User: How can a small helical binder grip a surface that is mostly loops, where aromatic and aliphatic side chains lie among hydroxyls, exposed backbone and charges? The target is human Neuralized-like protein 4 (NEURL4).

Target sequence: TLEFLENHGKNILLSNGNRTATRVASYNQGIVVINQPLVPQLLVQVRIDFLNRQWTSSLVLGVITCAPERLNFPASACALKRAAWLLRGRGVFHNGLKICEKFGPNLDTCPEGTILGLRLDSSGGLHLHVNGVDQGVAVPDVPQPCHALVDLYGQCEQVTIVNP

Starting minibinder, 83 residues: SKEDLAKKLIELYKKALELVEKGASEEEIRKLLEEVVKIAEELGDEYLIDFAKLALEEFEDGDLDLLRYYIELALIYAEDLLE

Modelled complex:
């Protein structure tokens, strides 16, 4: 069963059998990681439950290849110093560097109710799904094993893992 | 202007790296990093604020490798904003 790991950002409260993550303070410290590594055929999906529009940026999605159980998380996913591939806004980032200027929809504008999905294809390509629609390959060759990561940043205050 | 503040922020970060490499006093480096936090807060960009505070925290913890890392991330981000 997919759940968020107990090791998470300091401002996160887990609920609903660890399938719901809520950022209960500030705008950051909201990193959560899915408890199982991505494998081909596994689609990890989260629904945006609650947004606070006072902030200008929103959630970050991505993957990390470090073992997540004992990782010390920085205040934001974009500050992870290695082994991370992230989708932020319309861009794709690896270890702080923008590697793709425009991919898929702008995550900063996704409304409440949007379902965002991540999966690996058989070649190790990372795909983004938006409301069930595959947006294509965001990252062509992600090392395995890797775990899906959500940073409840800025506007995004609550997400829930949902089944496909 | 926000552009002027961002340019000042970049200038201060570059000076901080120079001071660290030269082994300048902790007080001089701390004062400079505190000014960076103030400018980042005035700009109001959440990522600039995060990077500035992380840099100061790693400096206070004595982790100069992480200090350099966060400064370099902040420079990349700030320079991208000016483009």
């Amino acid at each position: 069963t997919l759940e968020f790991l107990e090791n998470h950002g300091k401002n996160i409260l887990l609920s609903n059998g660890n399938r719901t993550a809520t950022r209960v303070a500030s705008y950051n410290q909201g990193i959560v990681v899915i408890n199982q590594p991505l494998v081909p055929q596994l689609l990890v999906q989260v629904r945006i439950d609650f947004l606070n529009r006072q902030w200008t940026s929103s959630l970050v999605l991505g993957v990390i290849t470090c073992a997540p159980e004992r990782l010390n998380f920085p205040a934001s996913a974009c500050a992870l110093k290695r082994a991370a591939w992230l989708l932020r806004g319309r861009g794709v980032f690896h270890n702080g560097l923008k590697i793709c200027e425009k991919f898929g929809p702008n995550l900063d504008t996704c409304p409440e109710g949007t379902i965002l999905g991540l999966r690996l294809d058989s070649s190790g390509g990372l795909h983004l799904h938006v409301n069930g629609v595959d947006q294509g390959v965001a990252v062509p060759d992600v090392p395995q094993p890797c775990h899906a990561l959500v940073d409840l940043y800025g506007q995004c205050e609550q997400v829930t893992i949902v089944n496909p | 202007s926000k552009e002027d503040l961002a340019k000042k922020l970049i200038e201060l970060y570059k000076k901080a790296l120079e001071l660290v490499e030269k082994g300048a006093s902790e007080e001089e480096i701390r004062k400079l990093l505190e000014e960076v936090v103030k400018i980042a807060e005035e700009l109001g960009d959440e990522y600039l604020i995060d990077f500035a505070k992380l840099a100061l925290e790693e400096f206070e913890d004595g982790d100069l490798d992480l200090l350099r890392y966060y400064i370099e991330l902040a420079l990349i981000y700030a320079e991208d904003l000016l483009e």

Model: It has to cover nonpolar surface while offering partners to the polar groups it cuts off from water. All structures and outcomes here are computed, and none of these binders has been made or assayed. The starting design has no reliably predicted placement on the target. It is the first incumbent, the best design so far, on which each new design is built and against which it is judged.

User: What do D65E and L66Q, in the binder's fourth helix, do?

Model: The design ranks just as poorly as the start, so neither mutation is kept. Lengthening an acid and swapping leucine for an amide still leave the binder without a dependable pose, so there are no contacts to interpret.

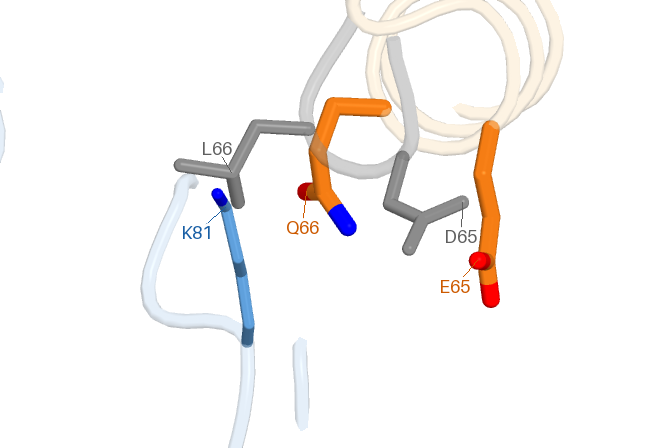
D65E and L66Q with target Lys81; in close-ups, old side chains are gray, new ones orange and target residues blue. Throughout, dashed lines are the polar contacts of just the one model drawn; only those that persist from model to model count as bonds in the text.

User: What about E46L and F51Y, in the third helix?

Model: The modelled interface improves greatly, and this design becomes the incumbent. A defined pose emerges, with binder Leu46 nestled against target Tyr27, Trp55 and Tyr153, its backbone hydrogen bonded to target Thr56 and Tyr153. Binder Tyr51 rests on target Cys78 and hydrogen bonds to target Arg88.

Leucine plausibly suits the aromatic patch better than a charged glutamate, and tyrosine supplies a hydroxyl that phenylalanine lacks. The mutations arrive together, however, so neither can claim the gain alone.

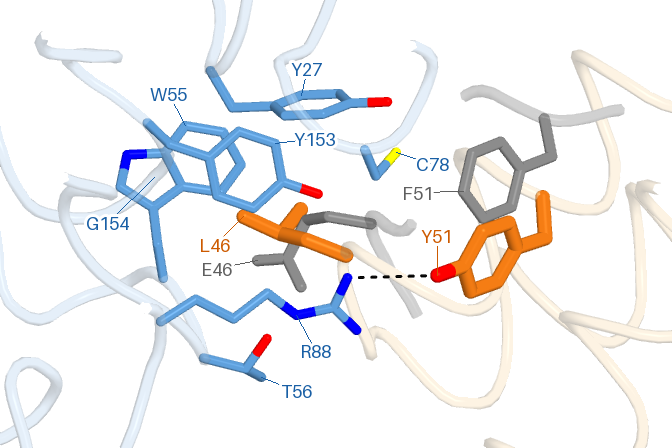
E46L and F51Y with target Tyr27, Trp55, Thr56, Cys78, Arg88 and Tyr153.

User: And D50Y, Y51D and K53W, along the same helix?

Model: This design ranks far lower and is dropped. In the incumbent, binder Asp50 hydrogen bonds to target Tyr27, Ser76 and Tyr153, while binder Lys53 only grazes that Tyr27. After the mutations, no trustworthy pose remains. A bulky ring probably fits badly where a small carboxylate gathers hydroxyls, and Y51D removes the ring lying on target Cys78, but the damage cannot be assigned to any one change.

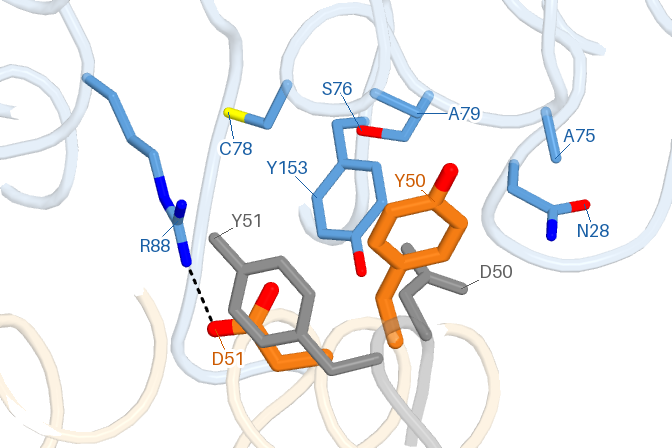
D50Y and Y51D with target Asn28, Ser76, Cys78, Arg88 and Tyr153.

User: How does the combination of D61R, L66D, E72K, I76Q and E83D fare?

Model: Predicted affinity increases slightly, and all five mutations pass into the new incumbent. In the fourth helix, binder Leu66 hardly reaches target Lys81, whereas Asp66 forms a salt bridge with it. Binder Lys72 lies against target Leu97, where Glu72 had no lasting contact, and position 76 trades a faint touch on target Leu97 for one on Lys98. Binder positions 61, in the third helix, and 83, at the tail, stay unengaged.

Meanwhile, binder Asp50 stops packing against target Cys78, binder Tyr70 loses its hydrogen bond to target Lys81, and binder Asp80 comes near the like charge of target Glu101. These costs may offset part of the gain.

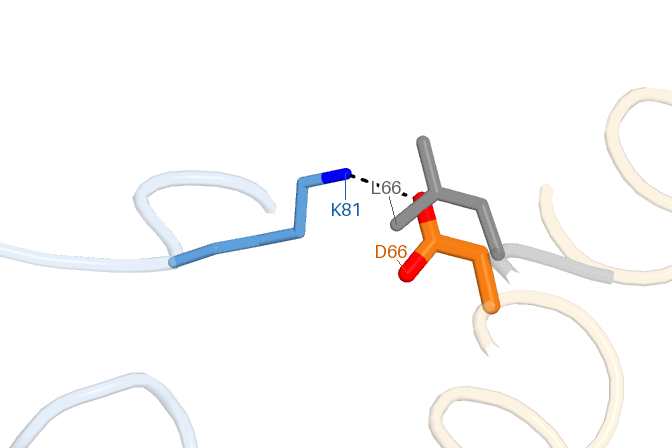
L66D with target Lys81.

User: What happens with L54I, D80E and D83E?

Model: The result is slightly inferior by the score, and the incumbent stays. Binder Leu54, in the third helix, sits against target Ala79, which isoleucine scarcely meets, perhaps because it branches nearer the backbone. Binder Glu80 keeps the aspartate's salt bridge to target Lys98 and its proximity to Glu101, and the tail remains free. Binder Tyr70 gains a hydrogen bond to the backbone of target Ala79. Looser packing at 54 is a plausible cause, though it is not isolated.

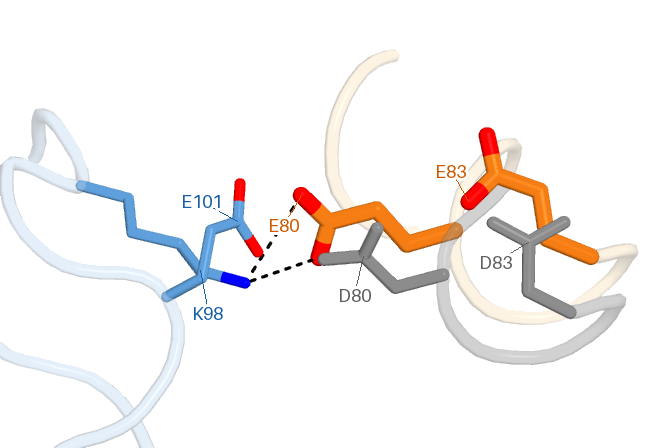
D80E and D83E with target Lys98 and Glu101.

User: What does V36I do in the second helix?

Model: The ranking is essentially unchanged, so valine stays. Neither side chain has a steady contact with the target. Binder Leu73 loses its packing against target Gly96 and Leu97, with no evident penalty.

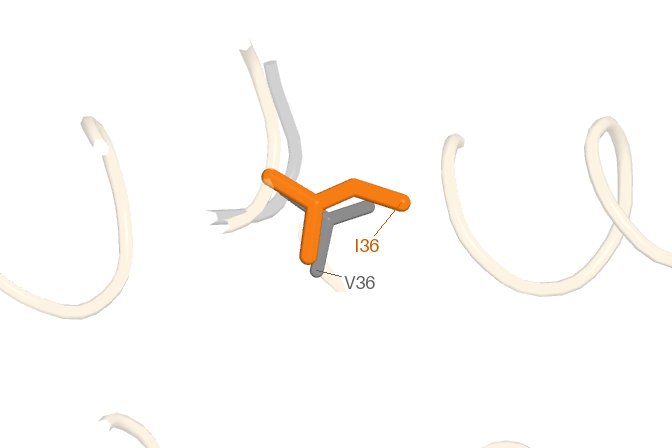
V36I, with no target residue near enough to draw.

User: And L46Q?

Model: Predicted affinity holds about level, and the incumbent keeps leucine. Glutamine covers the same target rings, Tyr27, Trp55 and Tyr153, and hydrogen bonds to the side chain and backbone of target Thr56. Among other shifts, binder Asp50 exchanges target Ser76 for Asn28, binder Tyr47 gains a backbone hydrogen bond to target Tyr153, and binder Tyr51 leaves target Cys78. The patch apparently accepts a neutral polar side chain of sufficient reach.

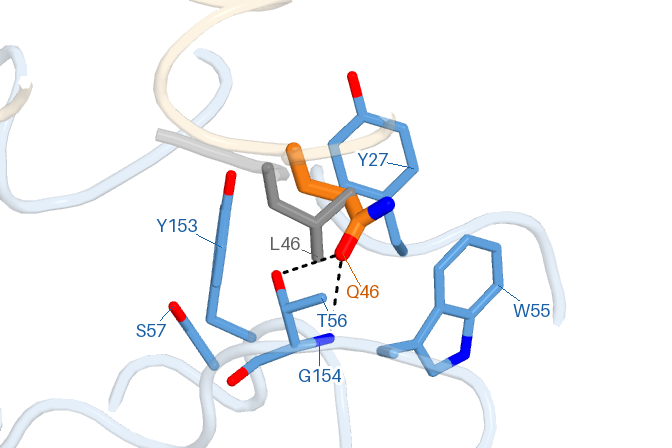
L46Q with target Tyr27, Trp55, Thr56 and Tyr153.

User: What comes of E41K and E42Q, in the second helix?

Model: The design ranks about even with the incumbent and is not adopted. Neither position engages the target before or after. Elsewhere, binder Glu58 forms a salt bridge with target Lys81, and binder Tyr70 and Gln76 settle against target Lys81 and Lys98, respectively. Extra modelled contacts need not raise the ranking.

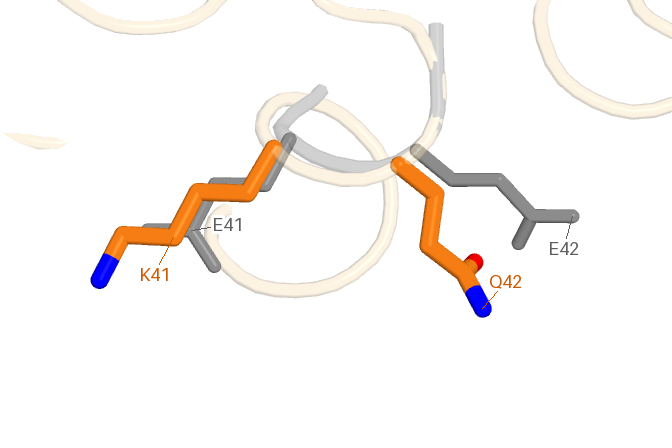
E41K and E42Q, with no target residue within drawing range.

User: How about E41K with Q76L and D80E?

Model: This design ranks higher and becomes the incumbent, carrying all three mutations. Binder Lys41 still has no target partner. Binder Leu76 brushes target Leu97, where glutamine brushed Lys98, and binder Glu80 retains the salt bridge to target Lys98, with target Glu101 still close. Binder Tyr69 gains a hydrogen bond to the backbone of target Gly96.

These small shifts do not clearly explain the gain. Leucine may suit its nonpolar neighbor and stabilize the helix, but no design tests Q76L alone.

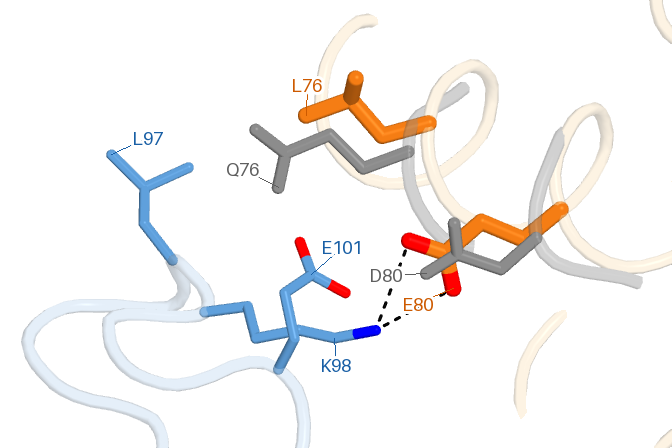
Q76L and D80E with target Leu97, Lys98 and Glu101.

User: What is the effect of E42K?

Model: By the score it is comparable, and the mutation is left behind. Binder position 42 stays out of the interface with either charge. Binder Tyr70 picks up packing against target Ala79, while binder Tyr69 loses its bond to target Gly96.

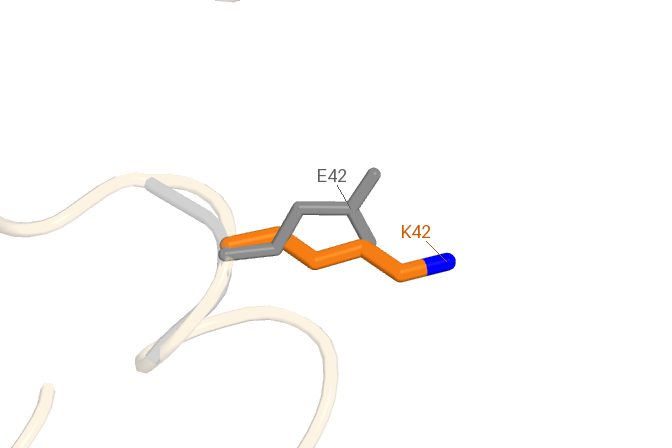
E42K, with no target residue close enough to show.

User: And K41E together with E42K?

Model: Predicted affinity barely moves, so the incumbent stands. Neither residue holds a target contact, and binder Tyr69 and Tyr70 shift just as with E42K alone. Charge on this part of the second helix seems to matter little.

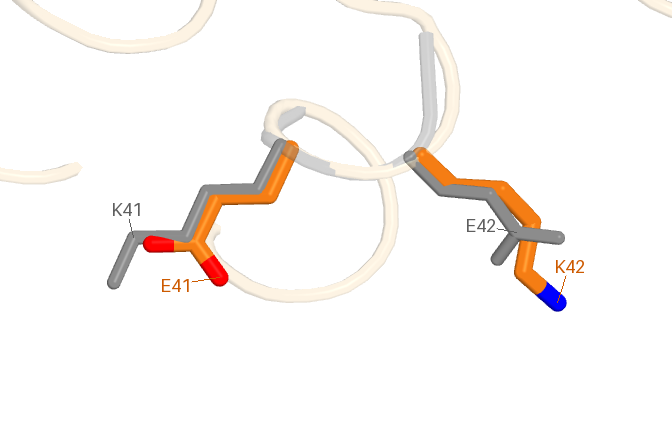
K41E and E42K, with no target residue near enough to appear.

User: What does D83E do alone?

Model: It leaves the ranking much the same, and Asp83 is retained. The binder's terminal residue finds no stable partner as either acid. This suggests that D83E contributes little to the earlier dip with L54I and D80E.

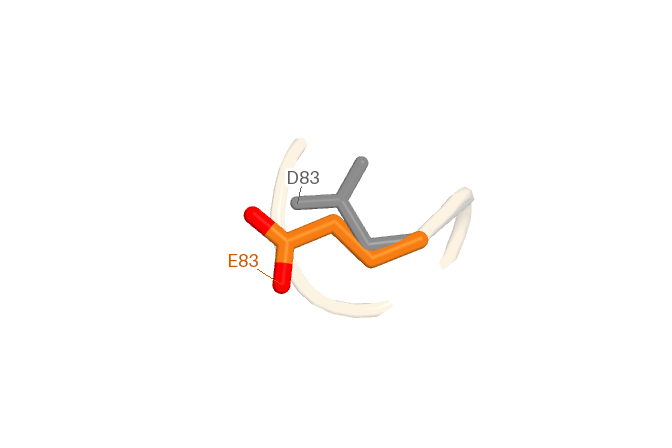
D83E, with no target residue in drawing range.

User: What about L46N and L54Y?

Model: The modelled interface deteriorates sharply, and both mutations are discarded. Binder Asn46 still meets target Tyr27 and Tyr153 and bonds to Thr56, but no longer packs against Trp55. Binder Tyr54 keeps the contact with target Ala79, adds Ala75 and hydrogen bonds to Ser76. Binder Asp50 loses that serine, binder Tyr51 loses target Cys78, and binder Tyr69 loses target Gly96.

The Asp50 and Tyr51 losses also accompany the harmless L46Q, so they are unlikely to explain the fall alone. Asparagine may be too short, tyrosine too bulky, or both.

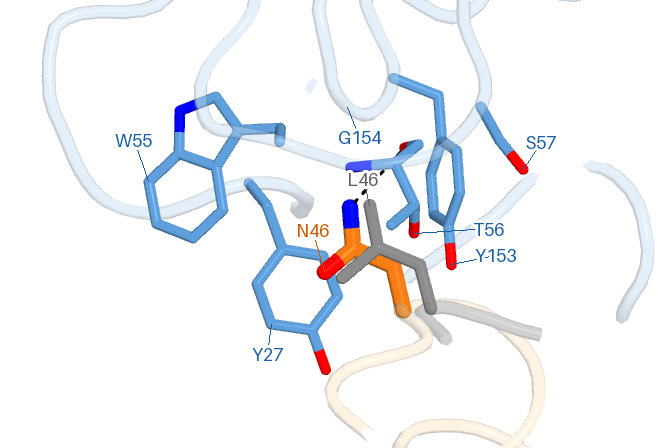
L46N with target Tyr27, Trp55, Thr56 and Tyr153.

User: And L43S, in the second helix?

Model: The design ranks roughly level, and Leu43 stays. Neither leucine nor serine makes a lasting target contact. Binder Tyr69 gains packing against target Asn95 without apparent benefit.

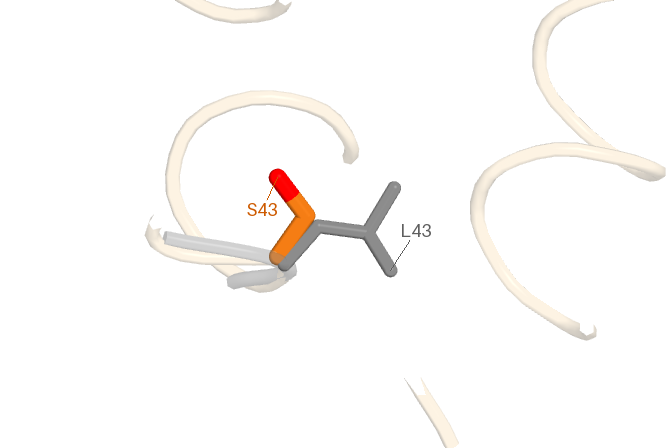
L43S, with no target residue close enough to draw.

User: Which design is best overall?

Model: The incumbent established by E41K, Q76L and D80E ranks far higher than the start and has a confidently predicted interface. Relative to the start, it carries E41K, E46L, F51Y, D61R, L66D, E72K, I76L, D80E and E83D.

Its sequence: SKEDLAKKLIELYKKALELVEKGASEEEIRKLLEEVVKIAKELGDLYLIDYAKLALEEFERGDLDDLRYYIKLALLYAEELLD

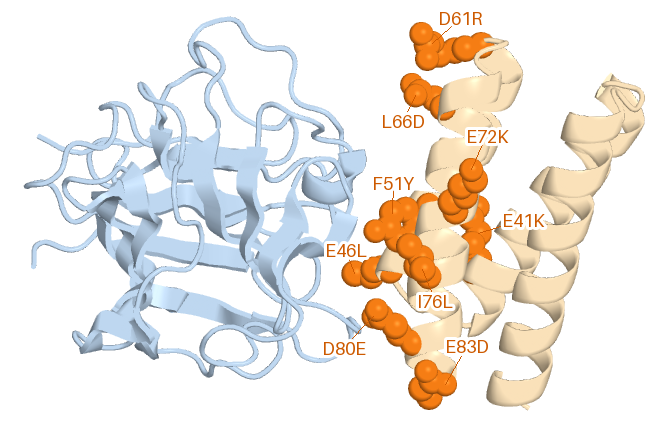
The whole final complex, with the target pale blue, the binder pale orange and side chains that differ from the start as orange spheres.

User: What does this target want from a binder?

Model: The predictions favor an interface centered on the binder's third helix. Position 46 suits an uncharged side chain, leucine or glutamine, that spans target Tyr27, Trp55 and Tyr153. Binder Tyr47, never varied, lies against target Ser57, Cys78, Arg88 and Tyr153. The favored arrangement also has a small acid at 50 among the target's hydroxyls, tyrosine at 51 bonding to target Arg88, and leucine at 54 against target Ala79.

On the fourth helix, the best design pairs acids at 66 and 80 with target Lys81 and Lys98, and lays binder Tyr69 and Leu73 along target Asn95 to Leu97, though their separate contributions are unresolved.

The predictions disfavor combining bulky rings at 50 and 53 with an acid at 51, or a shorter polar residue at 46 with a large ring at 54. Changes confined to the second helix or the tail offer little predicted gain.